The target is a 3-hydroxyacyl-ACP dehydratase from Desulfuromonadales.

Target sequence: MNRMRKAIIASAVGPVELAEGSGKQSFSFDETFLGFAGHFPGYPILPGVLQNLLAQVVSEQVISDPVEFRAIQRAKFSRQLRPGDQIEVEVICRDKEGALYCATKMRVGSEEASSFTLILEKKATT

Starting minibinder: MTEEERLFLEEFKKLPPEKQEIVKKILKLLEKAGKKGAKKRYIRDLYVIMKHHIGDPEEFENEAIQAYLTAMSSETDGPIDKREVRKLL

Folding the sequences together gives this model.
């Protein structure tokens, strides 16, 4: 996902808005975004796996340490995310039992598009 | 066969055998779980990964497992983490 991750970062509308343990950042993708290619003909939608990568990108800015994906919980995908949507990603991260639980909500305007919790681990430093 | 399944199969056939085996093992996990919504979500997500993936088999495995966990995340009561899925492969 290195190429996809770079494309996501380049699609940020502005910098992350940080608070203690939380962050909010908006993204917008046009029809040329790699994550839409072939998914699916005539009706591009942002895949769920890329929605969790989007949340991880924001969460990493909150955490300030290198992290890796461990698990995801309680995902709800209530609105498809399409080219031209301005997607607001909000994460609230807390340390629990040696892992980082990053509760995520994604919105388009006033409408919630998805919610889930990422479980991340800090990478060992060497 | 749905159009989504046909497109998935076309991309699957292009994968080298080692990556094909990873996908086959995960599809067996999805079939055992019996969650048809999760299988449909997995097919959609993995199609994007297969279409744009150029990494080695270990990187592909990590991405395929992440797609599995994402697809299953609305269907299970407790977390299944990446390490536990890898042990099943």
């Amino acid at each position: 996902m290195n190429r996809m991750r770079k494309a996501i970062i380049a699609s940020a509308v502005g910098p992350v808005e940080l608070a203690e343990g939380s962050g909010k950042q908006s993204f917008s993708f046009d029809e040329t975004f790699l994550g839409f290619a072939g998914h699916f003909p005539g009706y591009p939608i942002l895949p769920g796996v890329l929605q969790n990568l989007l949340a991880q990108v924001v969460s990493e800015q909150v955490i300030s340490d290198p992290v890796e994906f461990r698990a995801i919980q309680r995902a709800k995908f209530s609105r498809q995310l399409r080219p031209g949507d301005q997607i607001e990603v909000e994460v609230i991260c807390r340390d629990k039992e040696g892992a980082l639980y990053c509760a995520t909500k994604m919105r388009v305007g006033s409408e919630e598009a998805s919610s889930f919790t990422l479980i991340l681990e800090k990478k060992a430093t060497t | 066969m749905t159009e989504e399944e046909r497109l998935f199969l076309e991309e699957f056939k292009k994968l080298p055998p080692e990556k094909q085996e990873i996908v086959k093992k995960i599809l067996k996990l999805l079939e055992k779980a019996g969650k048809k919504g999760a299988k449909k979500r997995y097919i959609r997500d993995l199609y994007v990964i297969m279409k744009h993936h150029i990494g080695d088999p270990e990187e592909f495995e990590n991405e395929a497992i992440q797609a599995y966990l994402t697809a299953m995340s609305s269907e299970t009561d407790g977390p299944i983490d990446k390490r536990e899925v890898r042990k099943l492969l």

All structures and effects on binding described here are computed estimates, and none has been tested by experiment.

## Positions 70, 75 and 78

The binder's Thr70, in helix 4, lies against target Gly48 and hydrogen-bonds to target Asn52, while its Glu75 and Gly78 make no lasting contact. Would Thr70→Val, Glu75→Ala and Gly78→Glu help or hurt the interaction?

Neither, the prediction suggests, so the starting design remains the running best. Valine cannot form the hydrogen bond, but it meets target Gly48, Asn52 and Phe77, which may compensate. The other two positions stay clear of the target.

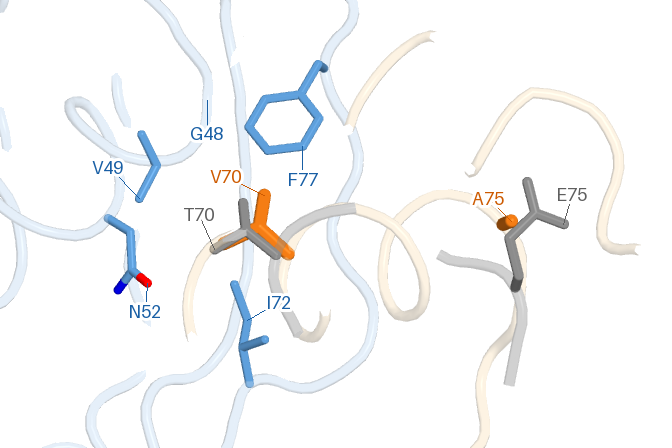
Thr70→Val and Glu75→Ala near target Gly48, Asn52 and Phe77, with old side chains gray, new ones orange and target residues blue. Only one of the repeated predictions is pictured each time, with dashes for its possible hydrogen bonds; the discussion ignores those that don't recur across predictions.

## Positions 7 and 77

In helix 1, the binder's Leu7 rests on target Pro41, whereas its loop residue Asp77 has no regular partner. Do Leu7→Val and Asp77→Pro damage the interface?

No, binding likely holds, and the running best stands. The shorter valine loses Pro41 and the proline only grazes target Arg74, suggesting that both positions are peripheral.

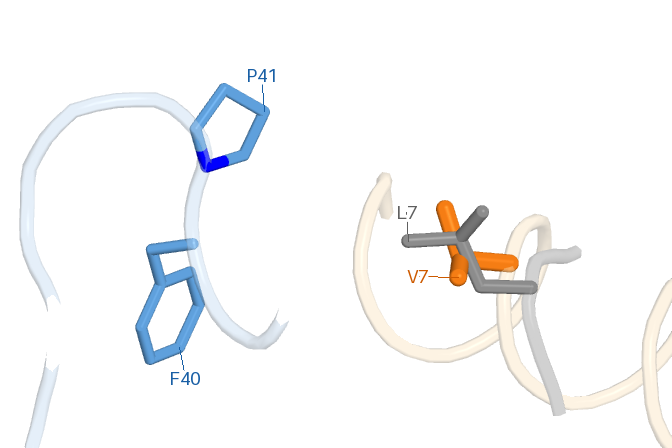
Leu7→Val beside target Phe40 and Pro41.

## Position 63

The binder's Glu63, in helix 4, touches target Met1 and hydrogen-bonds to its backbone. Does Glu63→Asn do anything to binding at all?

Not really; it is predicted to be neutral and is not kept. Asparagine loses hold of Met1, so this contact at the tip of the target chain seems dispensable.

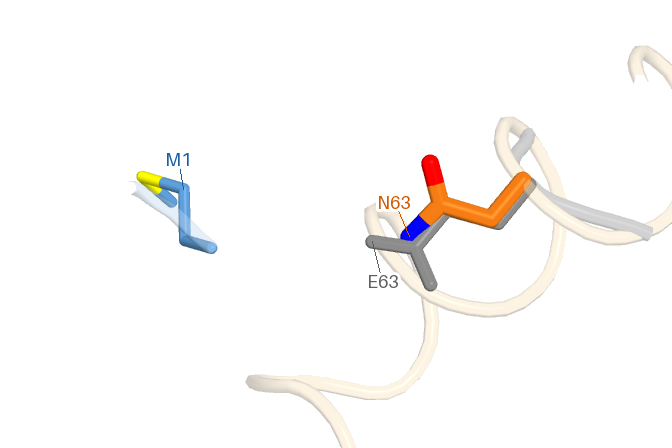
Glu63→Asn beside target Met1.

## Position 59

Also in helix 4, the binder's Glu59 just brushes target Asn2. Would Glu59→Asp help or hurt?

Neither, as modeled, and Glu59 stays. Aspartate keeps the charge but falls short of the target, giving up a contact that probably contributes little.

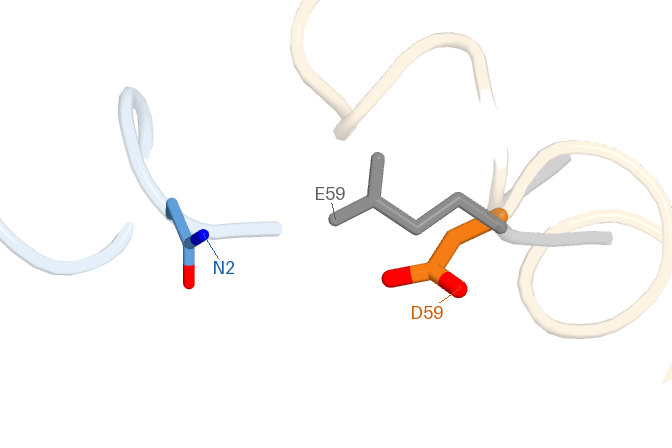
Glu59→Asp near target Asn2.

## Positions 52 and 81

The binder's His52, in helix 3, touches target Met4 and Leu34 and makes backbone hydrogen bonds with target Arg3 and Leu34. Its loop residue Asp81 forms a salt bridge with target Arg70. Do His52→Phe and Asp81→Trp harm the interface?

No, they likely benefit binding, and this variant becomes the running best. Phenylalanine sits against target Leu34 and Ala37, while tryptophan spreads over target Arg70, Ala71 and Ile119. The binder's Ile80 also gains backbone pairing with target Ile72. Burying nonpolar surface may outweigh the lost polar bonds, though neither substitution can be credited alone.

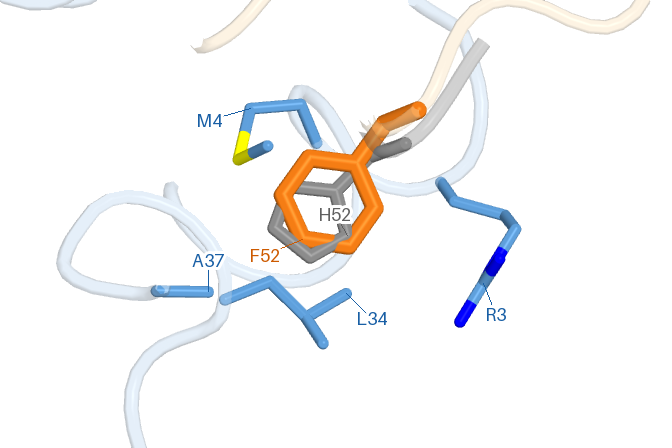
His52→Phe among target Arg3, Met4, Leu34 and Ala37.

## Position 66

In the running best, Gln66 of helix 4 leans on target Phe69. Does Gln66→Glu make any difference?

Yes, it strengthens predicted binding and is carried forward. Glutamate is nearly the same shape and touches the same Phe69, so its contacts do not explain the gain.

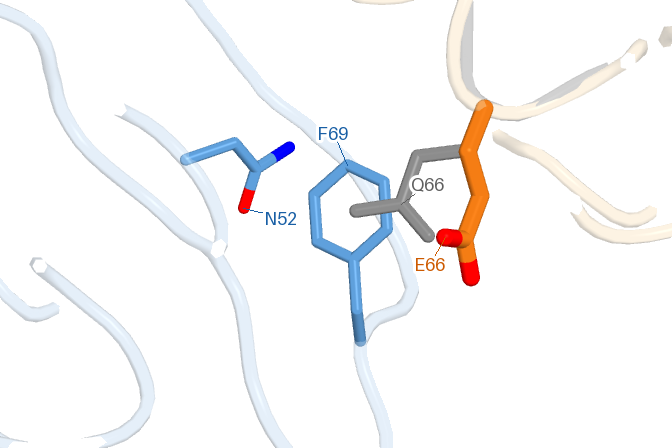
Gln66→Glu near target Asn52 and Phe69.

## Positions 45, 66 and 82

The binder's Asp45, in helix 3, nestles against target Pro47, Gly48 and Val49, hydrogen-bonding to the backbone of the last two. Its Glu66 touches target Phe69, and its Lys82, in helix 5, bonds to the backbone of target Phe69 and Arg70. Would Asp45→Thr, Glu66→Arg and Lys82→Tyr help or hurt?

They are predicted to hurt, and are dropped. Threonine keeps only a touch on Val49, and tyrosine retains the Arg70 backbone bond but loses the one to Phe69. Arginine adds hydrogen bonds to target Asn52 and Gln56. The lost backbone bonds are a plausible cause, particularly at binder position 45, where a carboxylate suits the exposed amides at the start of a target helix.

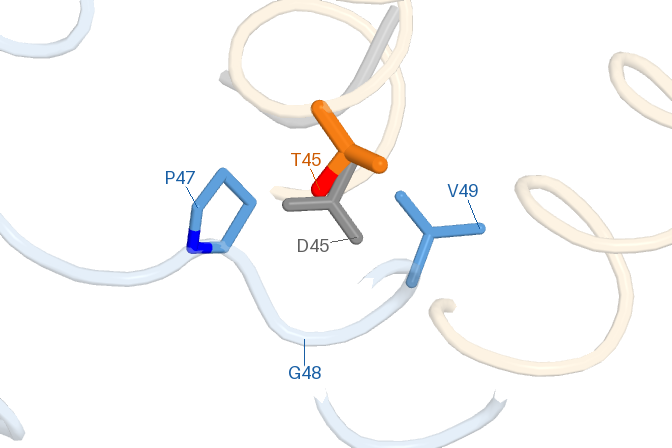
Asp45→Thr beside target Pro47, Gly48 and Val49.

## Positions 48, 67 and 81

The binder's Val48, in helix 3, contacts target His39 and Pro47. Its Ala67 grazes target Val49, and its Trp81 covers target Arg70, Ala71 and Ile119. Do Val48→Tyr, Ala67→Leu and Trp81→Ile damage the interface?

Yes, predicted binding suffers badly, and the variant is discarded. The model finds no reliable placement for the binder, so no new contacts can be read. Larger side chains at 48 and 67 may crowd the interface, and losing the tryptophan may add to the cost.

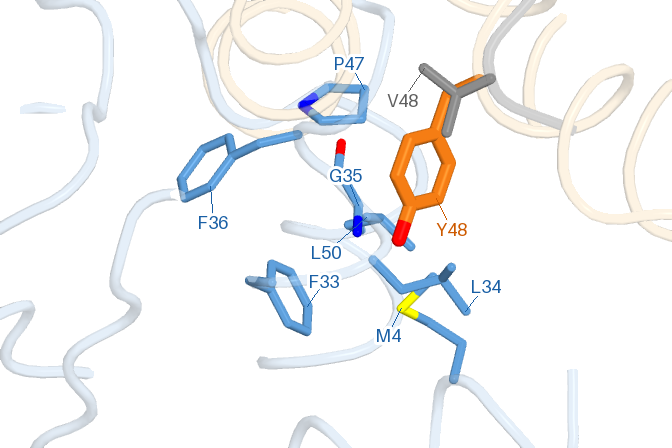
Val48→Tyr, laid onto the earlier design's pose, near target Leu34, Gly35, Pro47 and Leu50.

## Positions 59, 63 and 67

Along binder helix 4, Glu59 now skims target Met1, Glu63 hydrogen-bonds to the Met1 backbone, and Ala67 lightly meets target Val49. Do Glu59→Met, Glu63→Lys and Ala67→Ser do anything to binding?

Yes, they weaken it greatly in the prediction, and none is kept. The binder's position is again too uncertain to reveal a cause. Since Glu63→Asn is tolerated, losing the Met1 bond alone seems insufficient; the shift toward positive charge or the change at Ala67 could matter.

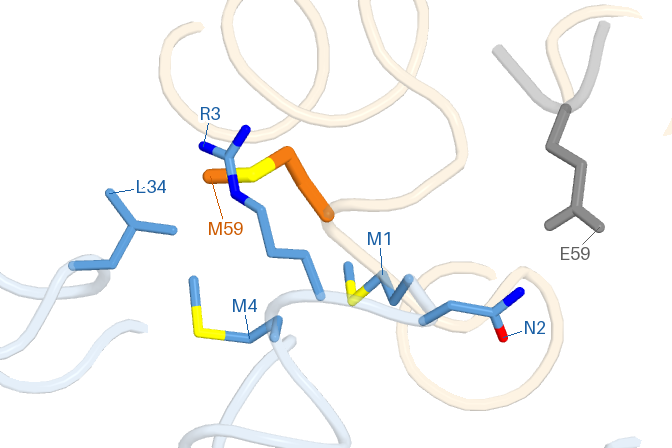
Glu59→Met, laid onto the earlier design's pose, near target Met1, Asn2, Arg3 and Met4.

## Positions 54, 70 and 73

The binder's loop residue Ile54 has no lasting target contact. Its Thr70 touches target Gly48 and Val49 and hydrogen-bonds to target Asn52, while its Ser73 touches target Ile72 and bonds backbone to backbone with target Ala75. Would Ile54→Asp, Thr70→Val and Ser73→Ala help or hurt?

They help, by the model's estimate, giving a new running best. Valine and alanine keep the packing without those hydrogen bonds, and aspartate stays off the target. Nonpolar side chains may suit this patch, but Thr70→Val also appears in the neutral first variant, so the source of the gain is unresolved.

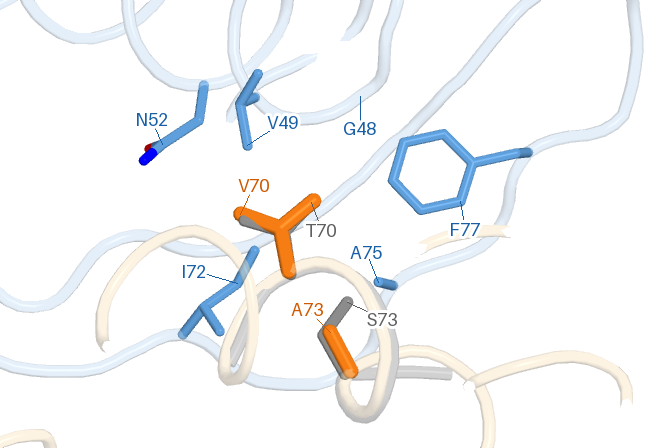
Thr70→Val and Ser73→Ala near target Gly48, Val49, Asn52 and Ile72.

## Positions 4 and 66

The binder's Glu4, in helix 1, rests on target Phe40, and its Glu66 on target Phe69. Do Glu4→Val and Glu66→Leu impair the interface?

Yes, binding likely suffers, so both glutamates stay. Each replacement meets the same aromatic ring as before, leaving the decline unexplained by their contacts.

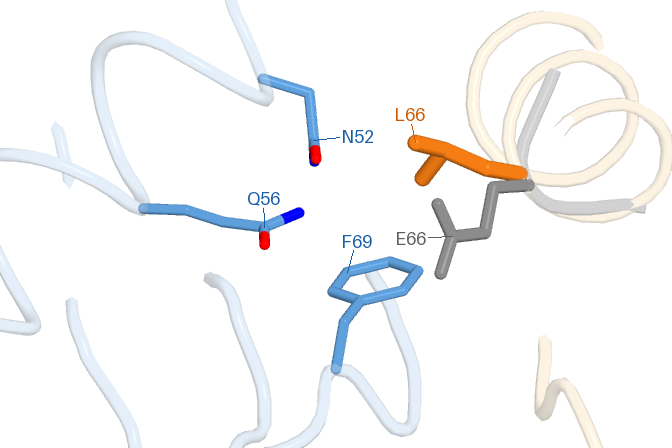
Glu66→Leu near target Asn52, Gln56 and Phe69.

## Positions 45, 49 and 81

The binder's Asp45 bonds to the backbone of target Gly48 and Val49, its Ile49 brushes target Val49, and its Trp81 lies over target Arg70, Ala71 and Ile119. Do Asp45→Asn, Ile49→Val and Trp81→Asp affect binding at all?

Yes, they weaken modeled binding and are set aside. Asparagine bonds only to target Val49, and the new valine skims target Met1. Aspartate restores the Arg70 salt bridge, but the tryptophan's broad packing disappears, as does the backbone pairing of binder Ile80 with target Ile72. The salt bridge may be a poor exchange for these.

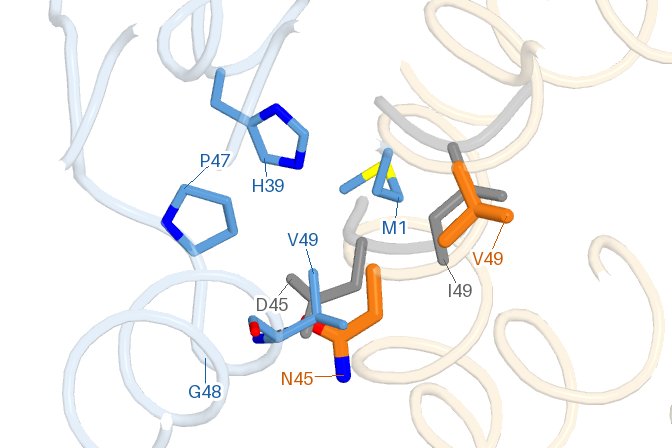
Asp45→Asn and Ile49→Val near target Met1, Pro47, Gly48 and Val49.

## Positions 45 and 47

In binder helix 3, Asp45 holds the backbone of target Gly48 and Val49, and Tyr47 lies against target Ala37 and Gly38. Would Asp45→Asn with Tyr47→His help or hurt?

Neither, really, in the prediction, and the running best is unchanged. Asparagine keeps both backbone bonds here and histidine still reaches Gly38, which probably preserves what matters.

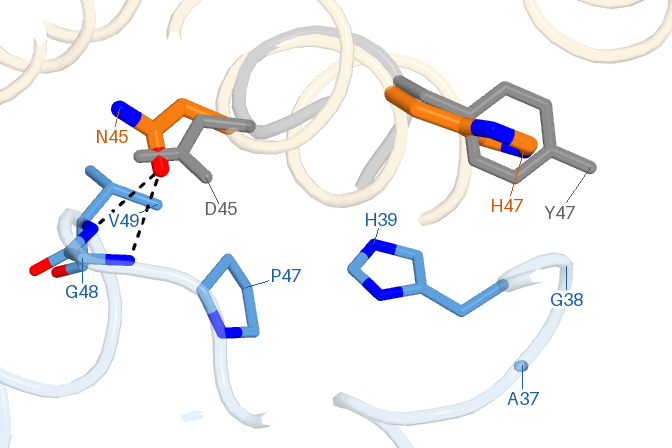
Asp45→Asn and Tyr47→His near target Ala37, Gly38, Gly48 and Val49.

## Position 7

In the running best, Leu7 makes only glancing contact with target Gly38. Does Leu7→Ala damage the interface?

No, binding likely holds, though with no gain Leu7 stays. Alanine does not reach the target, and as with valine earlier, little seems to depend on this side chain.

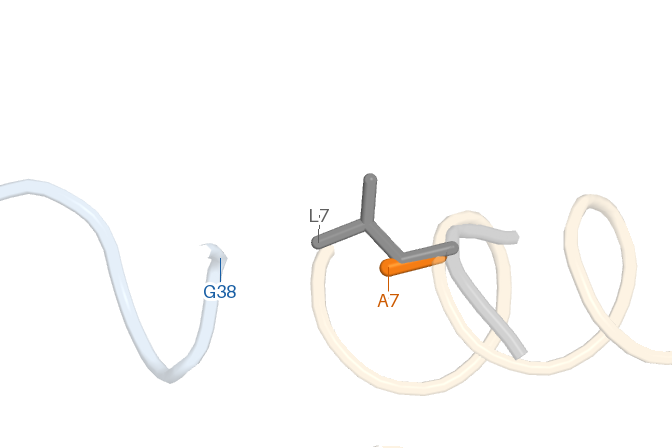
Leu7→Ala near target Gly38.

## Positions 4, 66 and 82

The binder's Glu4 touches target Phe40, its Glu66 touches target Phe69, and its Lys82 bonds to the backbone of target Phe69 and Arg70. Do Glu4→Ala, Glu66→Arg and Lys82→Gln do anything to binding?

Not really; the computed effect is neutral, and they are not adopted. Alanine loses Phe40, arginine again bonds to target Asn52 and Gln56, and glutamine keeps the Arg70 backbone pairing while adding another bond to that residue. Gains and losses may cancel. Arginine's tolerance here casts more suspicion on Asp45→Thr or Lys82→Tyr in the earlier variant.

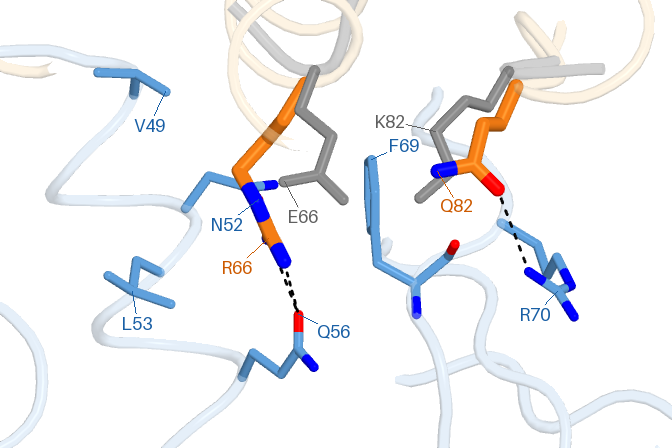
Glu66→Arg and Lys82→Gln near target Asn52, Gln56, Phe69 and Arg70.

## Position 45

The binder's Asp45 contacts target Pro47 and bonds to the backbone of target Gly48 and Val49. Would Asp45→Asn on its own help or hurt?

Neither, according to the model, and aspartate is retained. Asparagine makes the same backbone bonds, suggesting that a well-placed acceptor matters more than negative charge.

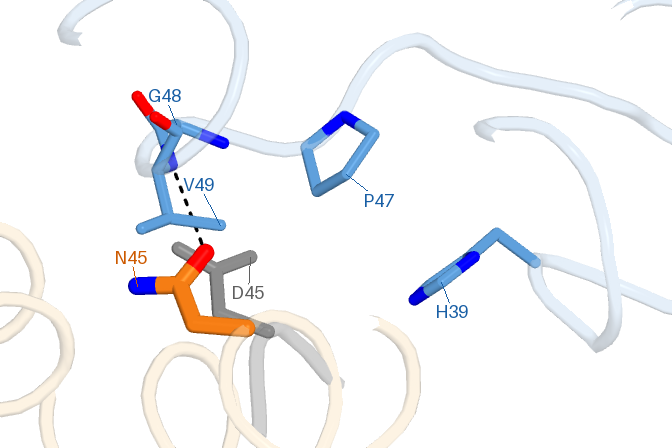
Asp45→Asn beside target Pro47, Gly48 and Val49.

## Position 49

The binder's Ile49, in helix 3, sits just within reach of target Val49. Does Ile49→Val alone harm the interface?

No, binding is expected to hold, and the running best stands. The smaller side chain makes the same faint contact. With this and Asp45→Asn each neutral alone, Trp81→Asp becomes the likeliest cause of the decline when all three are combined.

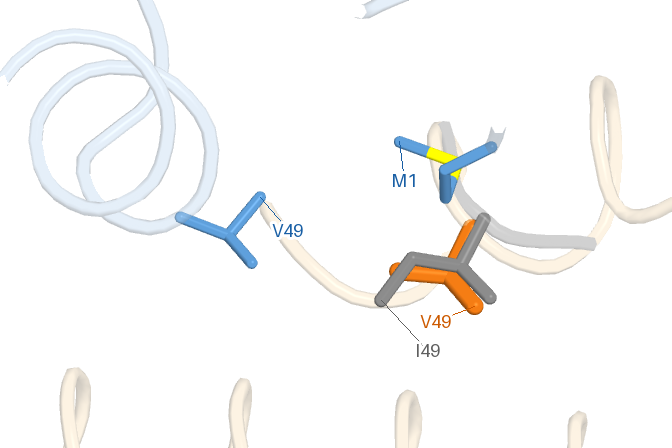
Ile49→Val near target Met1 and Val49.

## Position 4

The binder's Glu4 lies against the ring of target Phe40. Does reversing its charge with Glu4→Arg do anything to binding?

Not really, as predicted, so Glu4 stays. Arginine only skims Phe40, and binder Arg44 loses its contacts with target His39 and Phe40. This edge appears forgiving, which points tentatively to Glu66→Leu as the costlier partner of Glu4→Val.

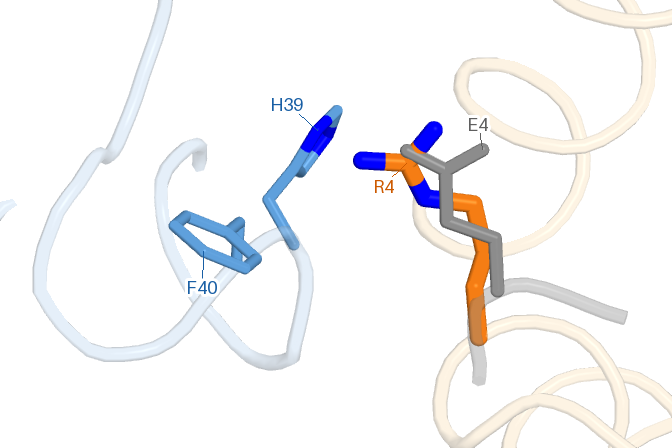
Glu4→Arg near target His39 and Phe40.

## Positions 52, 66 and 73

The binder's Phe52 sits among target Met4, Leu34 and Ala37, its Glu66 on target Phe69, and its Ala73 on target Ile72. Would restoring the starting residues with Phe52→His, Glu66→Gln and Ala73→Ser help or hurt?

It hurts predicted binding, and the variant is rejected. Histidine regains its bonds with target Arg3 and Leu34 but loses Ala37, while glutamine and serine keep the same partners. Undoing the favorable Gln66→Glu probably contributes, and the other two may as well.

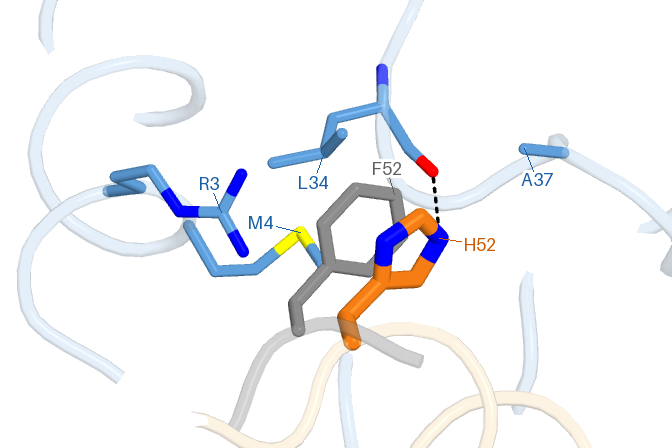
Phe52→His among target Arg3, Met4, Leu34 and Ala37.

## What does this target want from a binder?

The best design overall carries His52→Phe, Ile54→Asp, Gln66→Glu, Thr70→Val, Ser73→Ala and Asp81→Trp. It is predicted to bind far better than the start, with a confidently modeled interface.

Its sequence: MTEEERLFLEEFKKLPPEKQEIVKKILKLLEKAGKKGAKKRYIRDLYVIMKFHDGDPEEFENEAIEAYLVAMASETDGPIWKREVRKLL

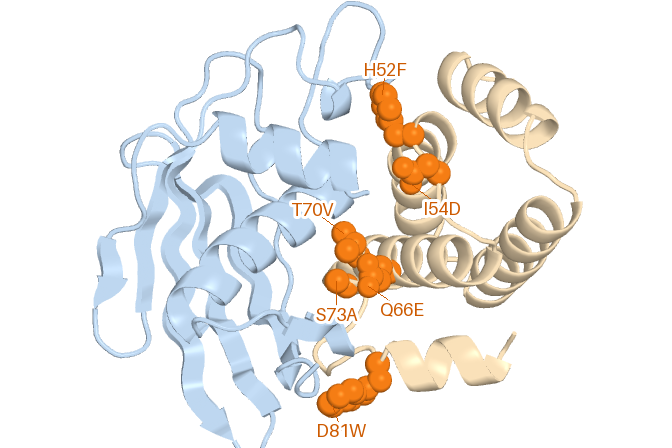
The final complex, with the target pale blue, the binder pale orange and side chains that differ from the start as orange spheres.

The predictions favor a hydrogen-bond acceptor, aspartate or asparagine, at binder position 45, facing the backbone of target Gly48 and Val49. They favor tryptophan at 81, over target Arg70, Ala71 and Ile119, with binder residues 80 and 82 pairing along that target strand. Glutamate at 66, beside target Phe69, is the only substitution shown to help by itself. Phenylalanine at 52, against target Met4, Leu34 and Ala37, and small nonpolar residues at 70 and 73 are also favored, though only as parts of combinations.

Binder positions 4, 7, 47 and 49 appear tolerant. The predictions argue against trading Trp81 for a salt bridge, and against variants carrying threonine at 45 or leucine at 66. The largest computed losses come from variants that replace Ala67, alongside either Val48→Tyr and Trp81→Ile or Glu59→Met and Glu63→Lys. No single culprit is isolated there, so the cautious choice is to keep 48 and 67 small and nonpolar and to avoid making that stretch of helix 4 more positive.